Reading a nanobody interface through its edits

The starting design was a nanobody modelled against a DUF218 domain-containing protein from Corynebacterium, with all three CDR loops touching the target.

Target sequence: MFRKESTILVLGSKVRGAQPGHVLRWRLEHALELSRHTTGPIVVSGKGEAYVMDDWLIRHGVDYRRLIVEPEATSTNENIENAHALLPDTHEWLVVTSDFHKLRTLAWARHLGVPIRVSSAVTKPPFRVNNFVRECFALPHSLLRIAWRRLLA

Starting nanobody: EVQLVESGGGLVQPGGSLRLSCAASGRTFSRYNMAWFRQAPGQEREFVAGIRPSSEFTLYADSVRGRFTNSRDNSKNTLYLQMNSLRAEDTAVYYCAANSSLIRKDLENPSGYDYWGQGTLVTVSS

In silico complex, binder last:
Amino acid sequence: MFRKESTILVLGSKVRGAQPGHVLRWRLEHALELSRHTTGPIVVSGKGEAYVMDDWLIRHGVDYRRLIVEPEATSTNENIENAHALLPDTHEWLVVTSDFHKLRTLAWARHLGVPIRVSSAVTKPPFRVNNFVRECFALPHSLLRIAWRRLLA
Amino acid sequence: EVQLVESGGGLVQPGGSLRLSCAASGRTFSRYNMAWFRQAPGQEREFVAGIRPSSEFTLYADSVRGRFTNSRDNSKNTLYLQMNSLRAEDTAVYYCAANSSLIRKDLENPSGYDYWGQGTLVTVSS
């Protein structure tokens, strides 16, 4: 359950030229559906992806006044940090990412103190297995990065 | 930072056409929201057309929709306004405007733009 005025954050993924790749397209389709039930801003985040995401959502009917482009983030923590910096008064983010990426997104948000709720897009074959396997390595790596940052703080 | 220079203005008869150009300096032209505004003598500056960095979305003022076409060519760092079916009420100084804000609010609000050209005069008269 999410509030009508929720702020949406869509995490970027691979693009193919001016078009989203399959994983990103599934995220965007999920974000589009959520946008029909919300009125708040929609932040699209990712270096090399954000303008593609912006264009895709506008072409599919999202009011451009809702869209905020964050084009510099290169990692999950930067996606969350940069979005929060753009809209620091946001109480809770509705984060759109892929099902395989949910745990890592939650880990970074908790570390950064940014209150989020994840709404996952379903990842379809043949991309499902490869991405879940990749997350088996990526999640521990992120947890080590978080641990290292907390030791140096 | 960014300098904007408009050109292509002139005198034209009603029903005629003109193409305005706005040359921009800077390597980051493709990241700018760009817009055309116009100001007739004794009137406030009026929004004409705005375009987002993606170049697939252009917002038009109701008074010009269907007659004007706004476009950008990122390889030439140039914004264009093709004005067709010109009317006497289109007479004004036309200004090019730009900003690079990551937050995209309202293309129509002139206070949202950091960079302005000096303007080019368009006169529509029989």

Residues are numbered sequentially along each chain, without an antibody numbering scheme. All structures and outcomes here were computed, so changes in affinity are predictions rather than measurements.

In CDR1, Arg31 formed a salt bridge with target Glu72. CDR2 lay against a helical patch: Arg52 paired with target Asp54, Pro53 rested on target Tyr51, Ser54 and Glu56 met target Asp55, and Phe57 covered target Ile58 and Tyr64. In CDR3, Leu102 touched target Pro71, Ile103 met target Ile68 on a strand, Leu107 lay against target Tyr64, and Glu108 paired with target Arg65. Each variant was built on and compared with the incumbent, the best design up to that point.

The first variant, R31G/R52G/R104L, sharply decreased predicted affinity. It had no reliable pose, so its contacts could not be read. The glycines removed the salt bridges to target Glu72 and Asp54, a plausible cause, whereas Arg104 in CDR3 had only grazed the target.

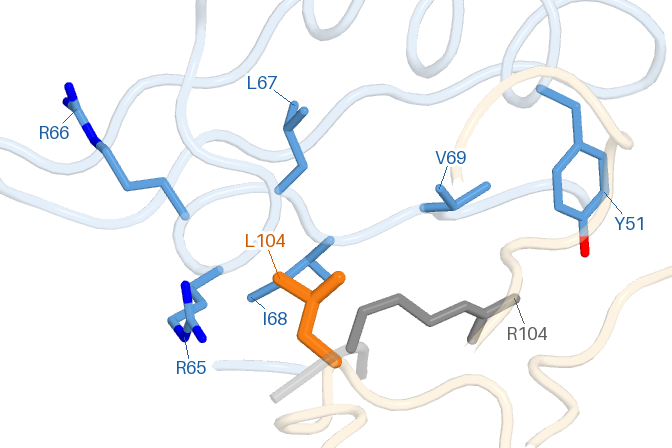
R104L on the earlier pose near target Arg65, Leu67 and Ile68, with the old side chain gray, the new one orange and target residues blue. Throughout, dashed lines are the polar contacts of just the one model drawn; the description keeps to bonds found in a majority of the models.

With R52T/R104T, predicted affinity again decreased steeply, and no dependable pose emerged. Threonine is short and uncharged, so it could not replace the bridge from Arg52 to target Asp54. That loss seemed the likelier cause, although position 104 had changed too.

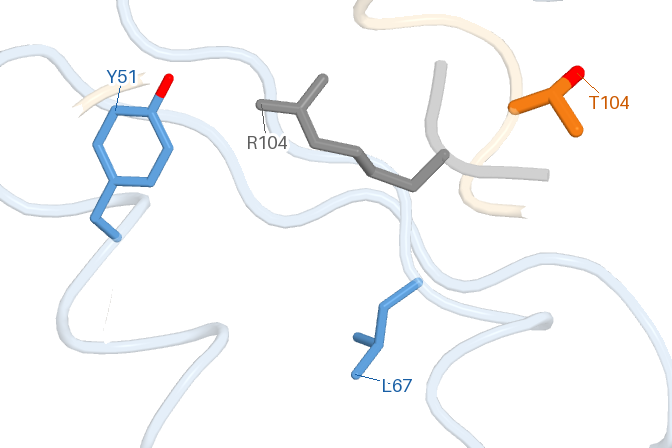
R104T with target Tyr51 and Leu67.

S30V/L102D/D106S increased predicted affinity and became the incumbent. In CDR1, Val30 made a backbone hydrogen bond to target Tyr51, where serine had had no steady contact. Asp102 gave up leucine's contact with target Pro71, and position 106 stayed peripheral. Arg52 gained a hydrogen bond to the backbone of target Leu67, while the salt bridges of Arg31 and Glu108 disappeared. Those two bridges were evidently dispensable here, but no single edit could be credited.

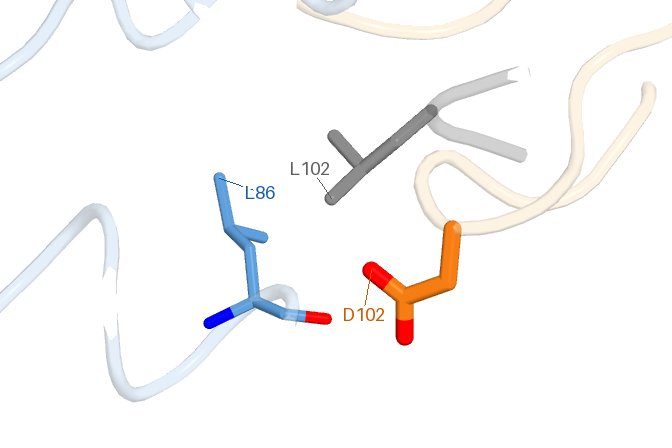
L102D near target Leu86, with the old binder laid onto the new pose.

A large decrease in predicted affinity followed F57G/L107N/E108L, which could not be placed with confidence. Phe57 had covered target Ile58 and Tyr64, and Leu107 had both packed against that tyrosine and hydrogen-bonded to it through the backbone. Glycine and asparagine probably stripped away this hydrophobic cover. Glu108 had been making little contact.

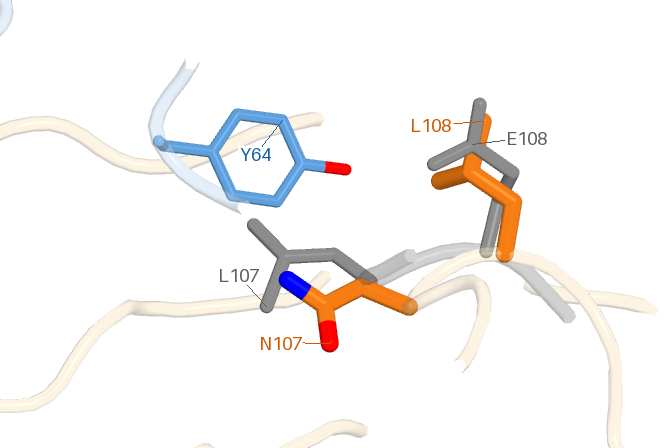
L107N and E108L on the earlier pose, beside target Tyr64.

For V30A/L59I/D102L, predicted affinity decreased. Ile59 in CDR2 lay more fully against target Tyr64, Leu102 regained target Pro71, and Glu108 recovered its salt bridge. However, Ala30 lost the hydrogen bond to target Tyr51, and Arg52 lost its bond to target Leu67. These losses may have outweighed the added packing.

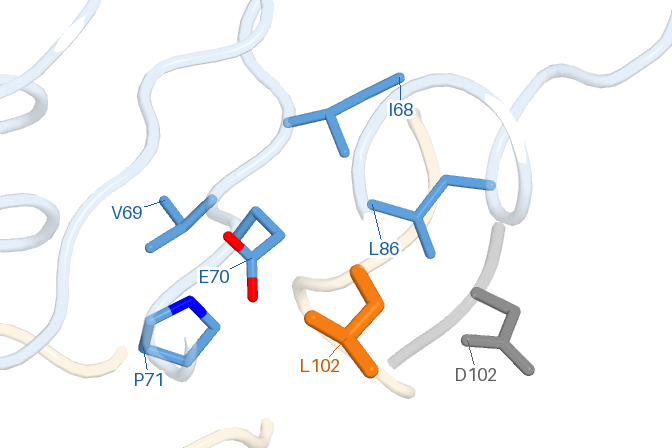
D102L near target Val69, Pro71 and Leu86, with the old binder laid onto the new pose.

P53F/S54W/E56Q, all in CDR2, decreased predicted affinity greatly. Phe53 kept proline's contacts with target Tyr51 and Val69, but Trp54 lost serine's hydrogen bonds to target Asp54 and Asp55. Gln56 removed a negative charge beside target Asp55, yet hardly reached it. The pose shifted and Val30 lost its hydrogen bond, suggesting that two large rings were too much for this spot.

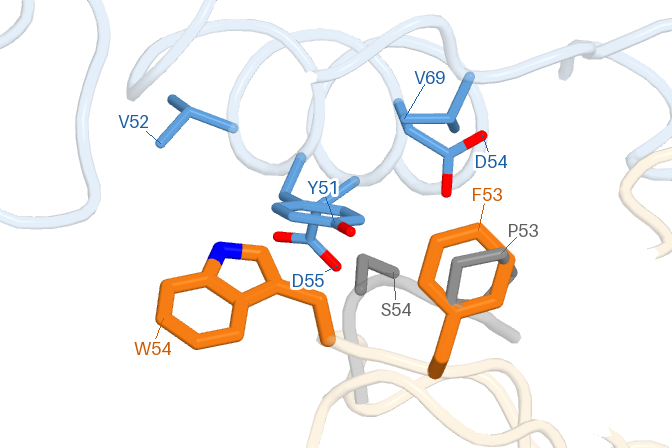
S54W and P53F with target Tyr51, Asp54, Asp55 and Val69.

The single edit R31K decreased predicted affinity. Arg31 had by then been lying against target Pro71 and Leu86, whereas lysine only brushed target Tyr51, a residue that Ser54 stopped packing against. Since the charge was unchanged, shape and packing probably mattered more here.

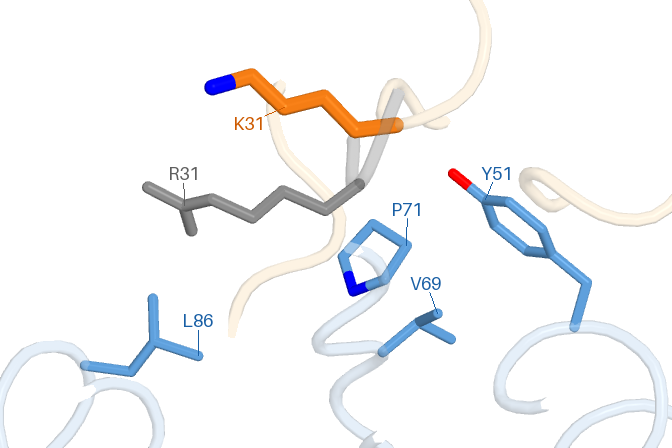
R31K with target Tyr51, Val69, Pro71 and Leu86.

Predicted affinity decreased severely with R31K/R52S/S106G, and the pose became uncertain. Serine could not reproduce the reach of Arg52, which had bridged to target Asp54 and hydrogen-bonded to the backbones of target Tyr64 and Leu67. Ser106 had been marginal. Lys31 alone had cost less, so the loss of Arg52 likely added much of the damage.

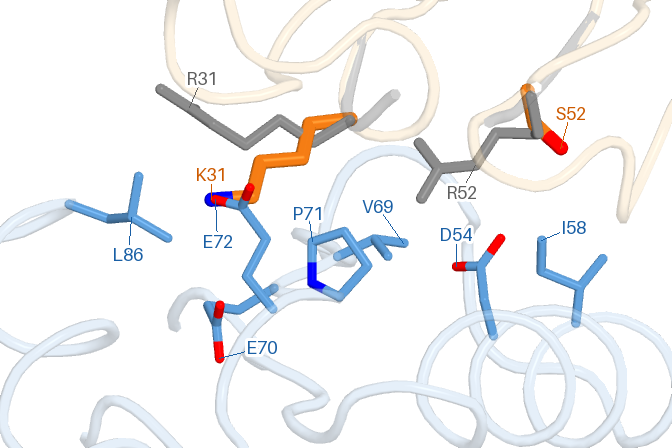
R52S and R31K on the earlier pose, near target Asp54, Ile58, Pro71 and Leu86.

P53W on its own decreased predicted affinity. Proline had touched target Tyr51 and Val69, but tryptophan kept only the tyrosine, and Val30 lost its hydrogen bond. A compact, rigid residue apparently seated this loop better than a broad ring.

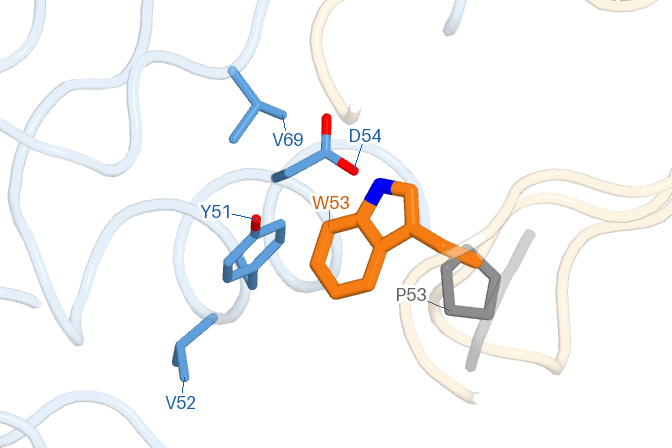
P53W near target Tyr51 and Val69, with the old binder laid onto the new pose.

S54N/D102Y/L107M also brought a decrease in predicted affinity. Tyr102 added packing against target Val69, Pro71 and Leu86, Met107 preserved leucine's contacts, and Arg31 regained its salt bridge. Yet Asn54 lacked serine's hydrogen bonds to the two target aspartates, and Val30 again lost its own. Added contact area did not seem to compensate.

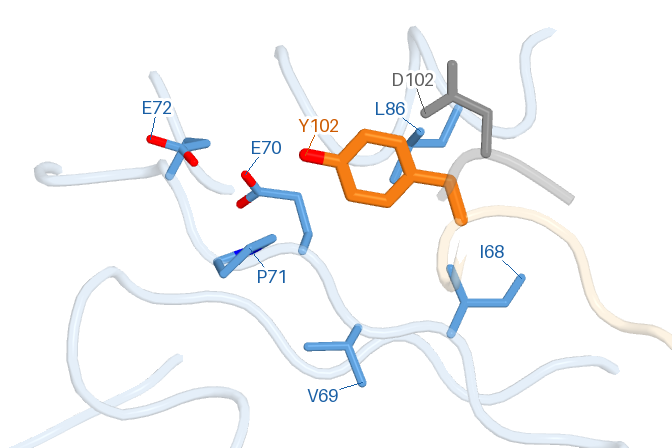
D102Y near target Val69, Pro71 and Leu86, with the old binder laid onto the new pose.

R31N/S101A/R104P produced an increase in predicted affinity and was carried forward. Asn31 packed against target Tyr51, Val69 and Pro71 and hydrogen-bonded to the Val69 backbone. In CDR3, where Ser101 had barely reached the target, Ala101 formed a backbone-to-backbone hydrogen bond with the same valine. Pro104 traded arginine's bond to the backbone of target Thr39 for packing on target Ile68, and Val30 traded its bond to target Tyr51 for packing. Together, the smaller residues may have let the loops approach the strand and satisfy its backbone groups.

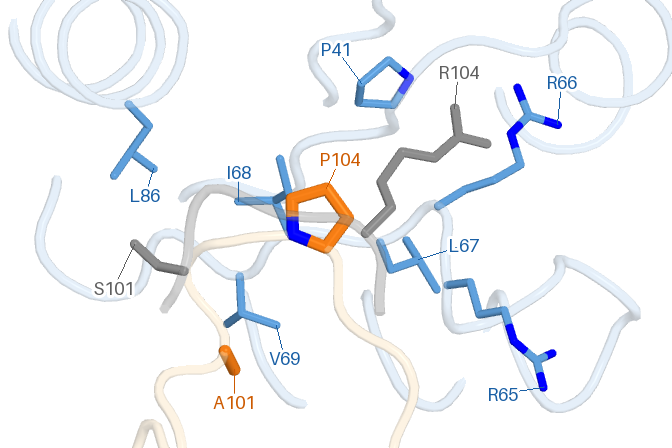
R104P and S101A with target Leu67, Ile68, Val69 and Leu86.

Predicted affinity increased with D102A, which became the incumbent. Both aspartate and alanine touched target Leu86, so the contacts did not explain the gain. Removing a charge from beside a hydrophobic side chain may have reduced the cost of shedding water.

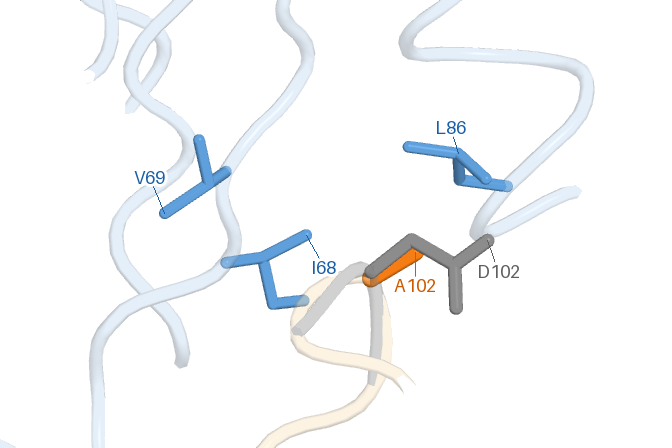
D102A with target Ile68, Val69 and Leu86.

L107F decreased predicted affinity dramatically. Phenylalanine kept both the packing and the backbone hydrogen bond at target Tyr64. The losses lay in CDR1, where Val30 and Asn31 came off target Tyr51 and Asn31 lost its bond to target Val69. The bulkier ring may have changed how the whole nanobody sat.

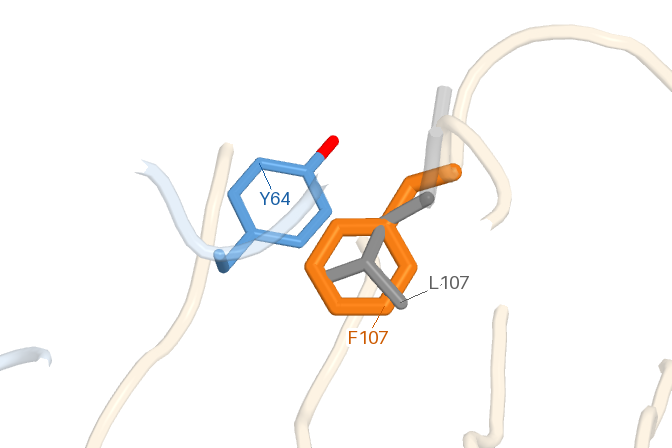
L107F beside target Tyr64.

With I103E/S106D, predicted affinity increased, giving a new incumbent. Glu103, like the isoleucine before it, hardly touched the strand. Asp106, a return to the starting residue, now hydrogen-bonded to target Tyr64 and formed a salt bridge with target Arg65. This pointed to position 106, although the edits were not separated, and the same aspartate had made little contact in the starting design.

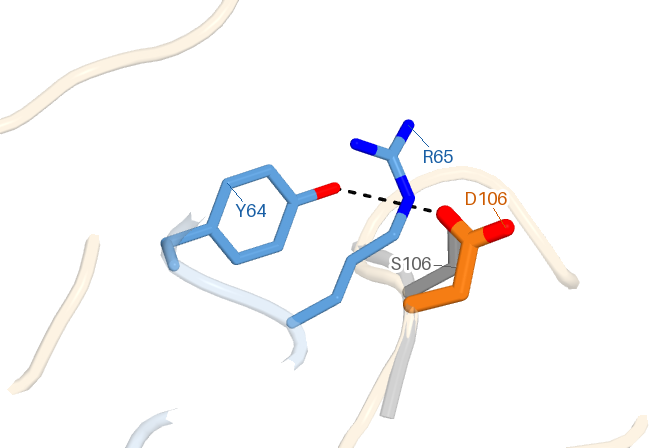
S106D with target Tyr64 and Arg65.

R52K/S54A/L107V caused a steep decrease in predicted affinity and left no trustworthy pose. Lysine kept the charge facing target Asp54 but lacked arginine's flat, multiply hydrogen-bonding tip. Alanine removed the hydroxyl bonded to target Asp55, and valine shortened the side chain against target Tyr64. Any of these could have contributed.

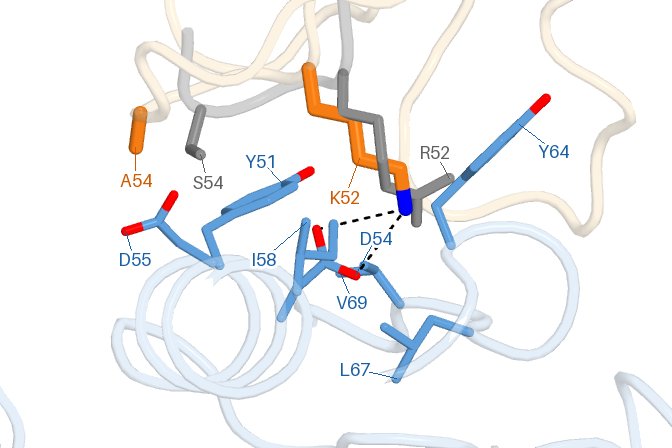
R52K and S54A on the earlier pose, near target Tyr51, Asp54, Asp55 and Tyr64.

The best design overall was therefore the I103E/S106D variant, which differed from the start by S30V/R31N/S101A/L102A/I103E/R104P. Its interface was modelled with confidence, and its predicted affinity was far higher than the starting design's.

Final nanobody: EVQLVESGGGLVQPGGSLRLSCAASGRTFVNYNMAWFRQAPGQEREFVAGIRPSSEFTLYADSVRGRFTNSRDNSKNTLYLQMNSLRAEDTAVYYCAANSAAEPKDLENPSGYDYWGQGTLVTVSS

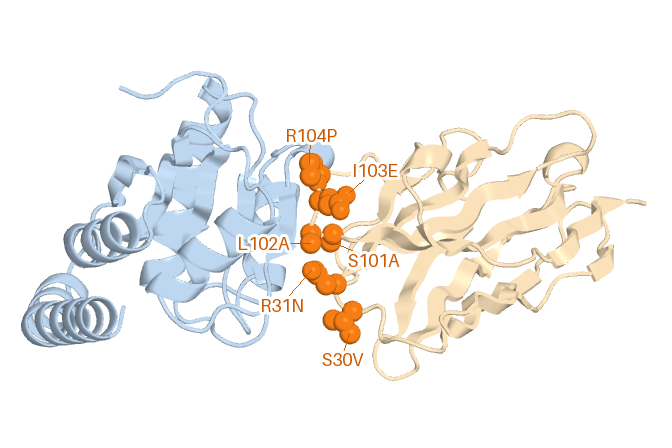
The final complex, with the target pale blue, the binder pale orange and side chains that differ from the start as orange spheres.

On the target's helical patch, the predictions favored Arg52 facing target Asp54, a small hydroxyl at position 54 for target Asp55, and Val30 and Pro53 against target Tyr51. Around target Tyr64 they favored hydrophobic cover from Phe57 and Leu107, with acidic Asp106 and Glu108 meeting target Arg65. Along the strand at target Ile68 and Val69, they favored compact residues: Asn31 and Ala101 bonding to the backbone, Pro104 packing beside them, and uncharged Ala102 by target Leu86. They disfavored large rings at binder positions 53 and 107, lysine at 31, and every variant that replaced Arg52 or Ser54, although those two were only ever changed alongside other residues.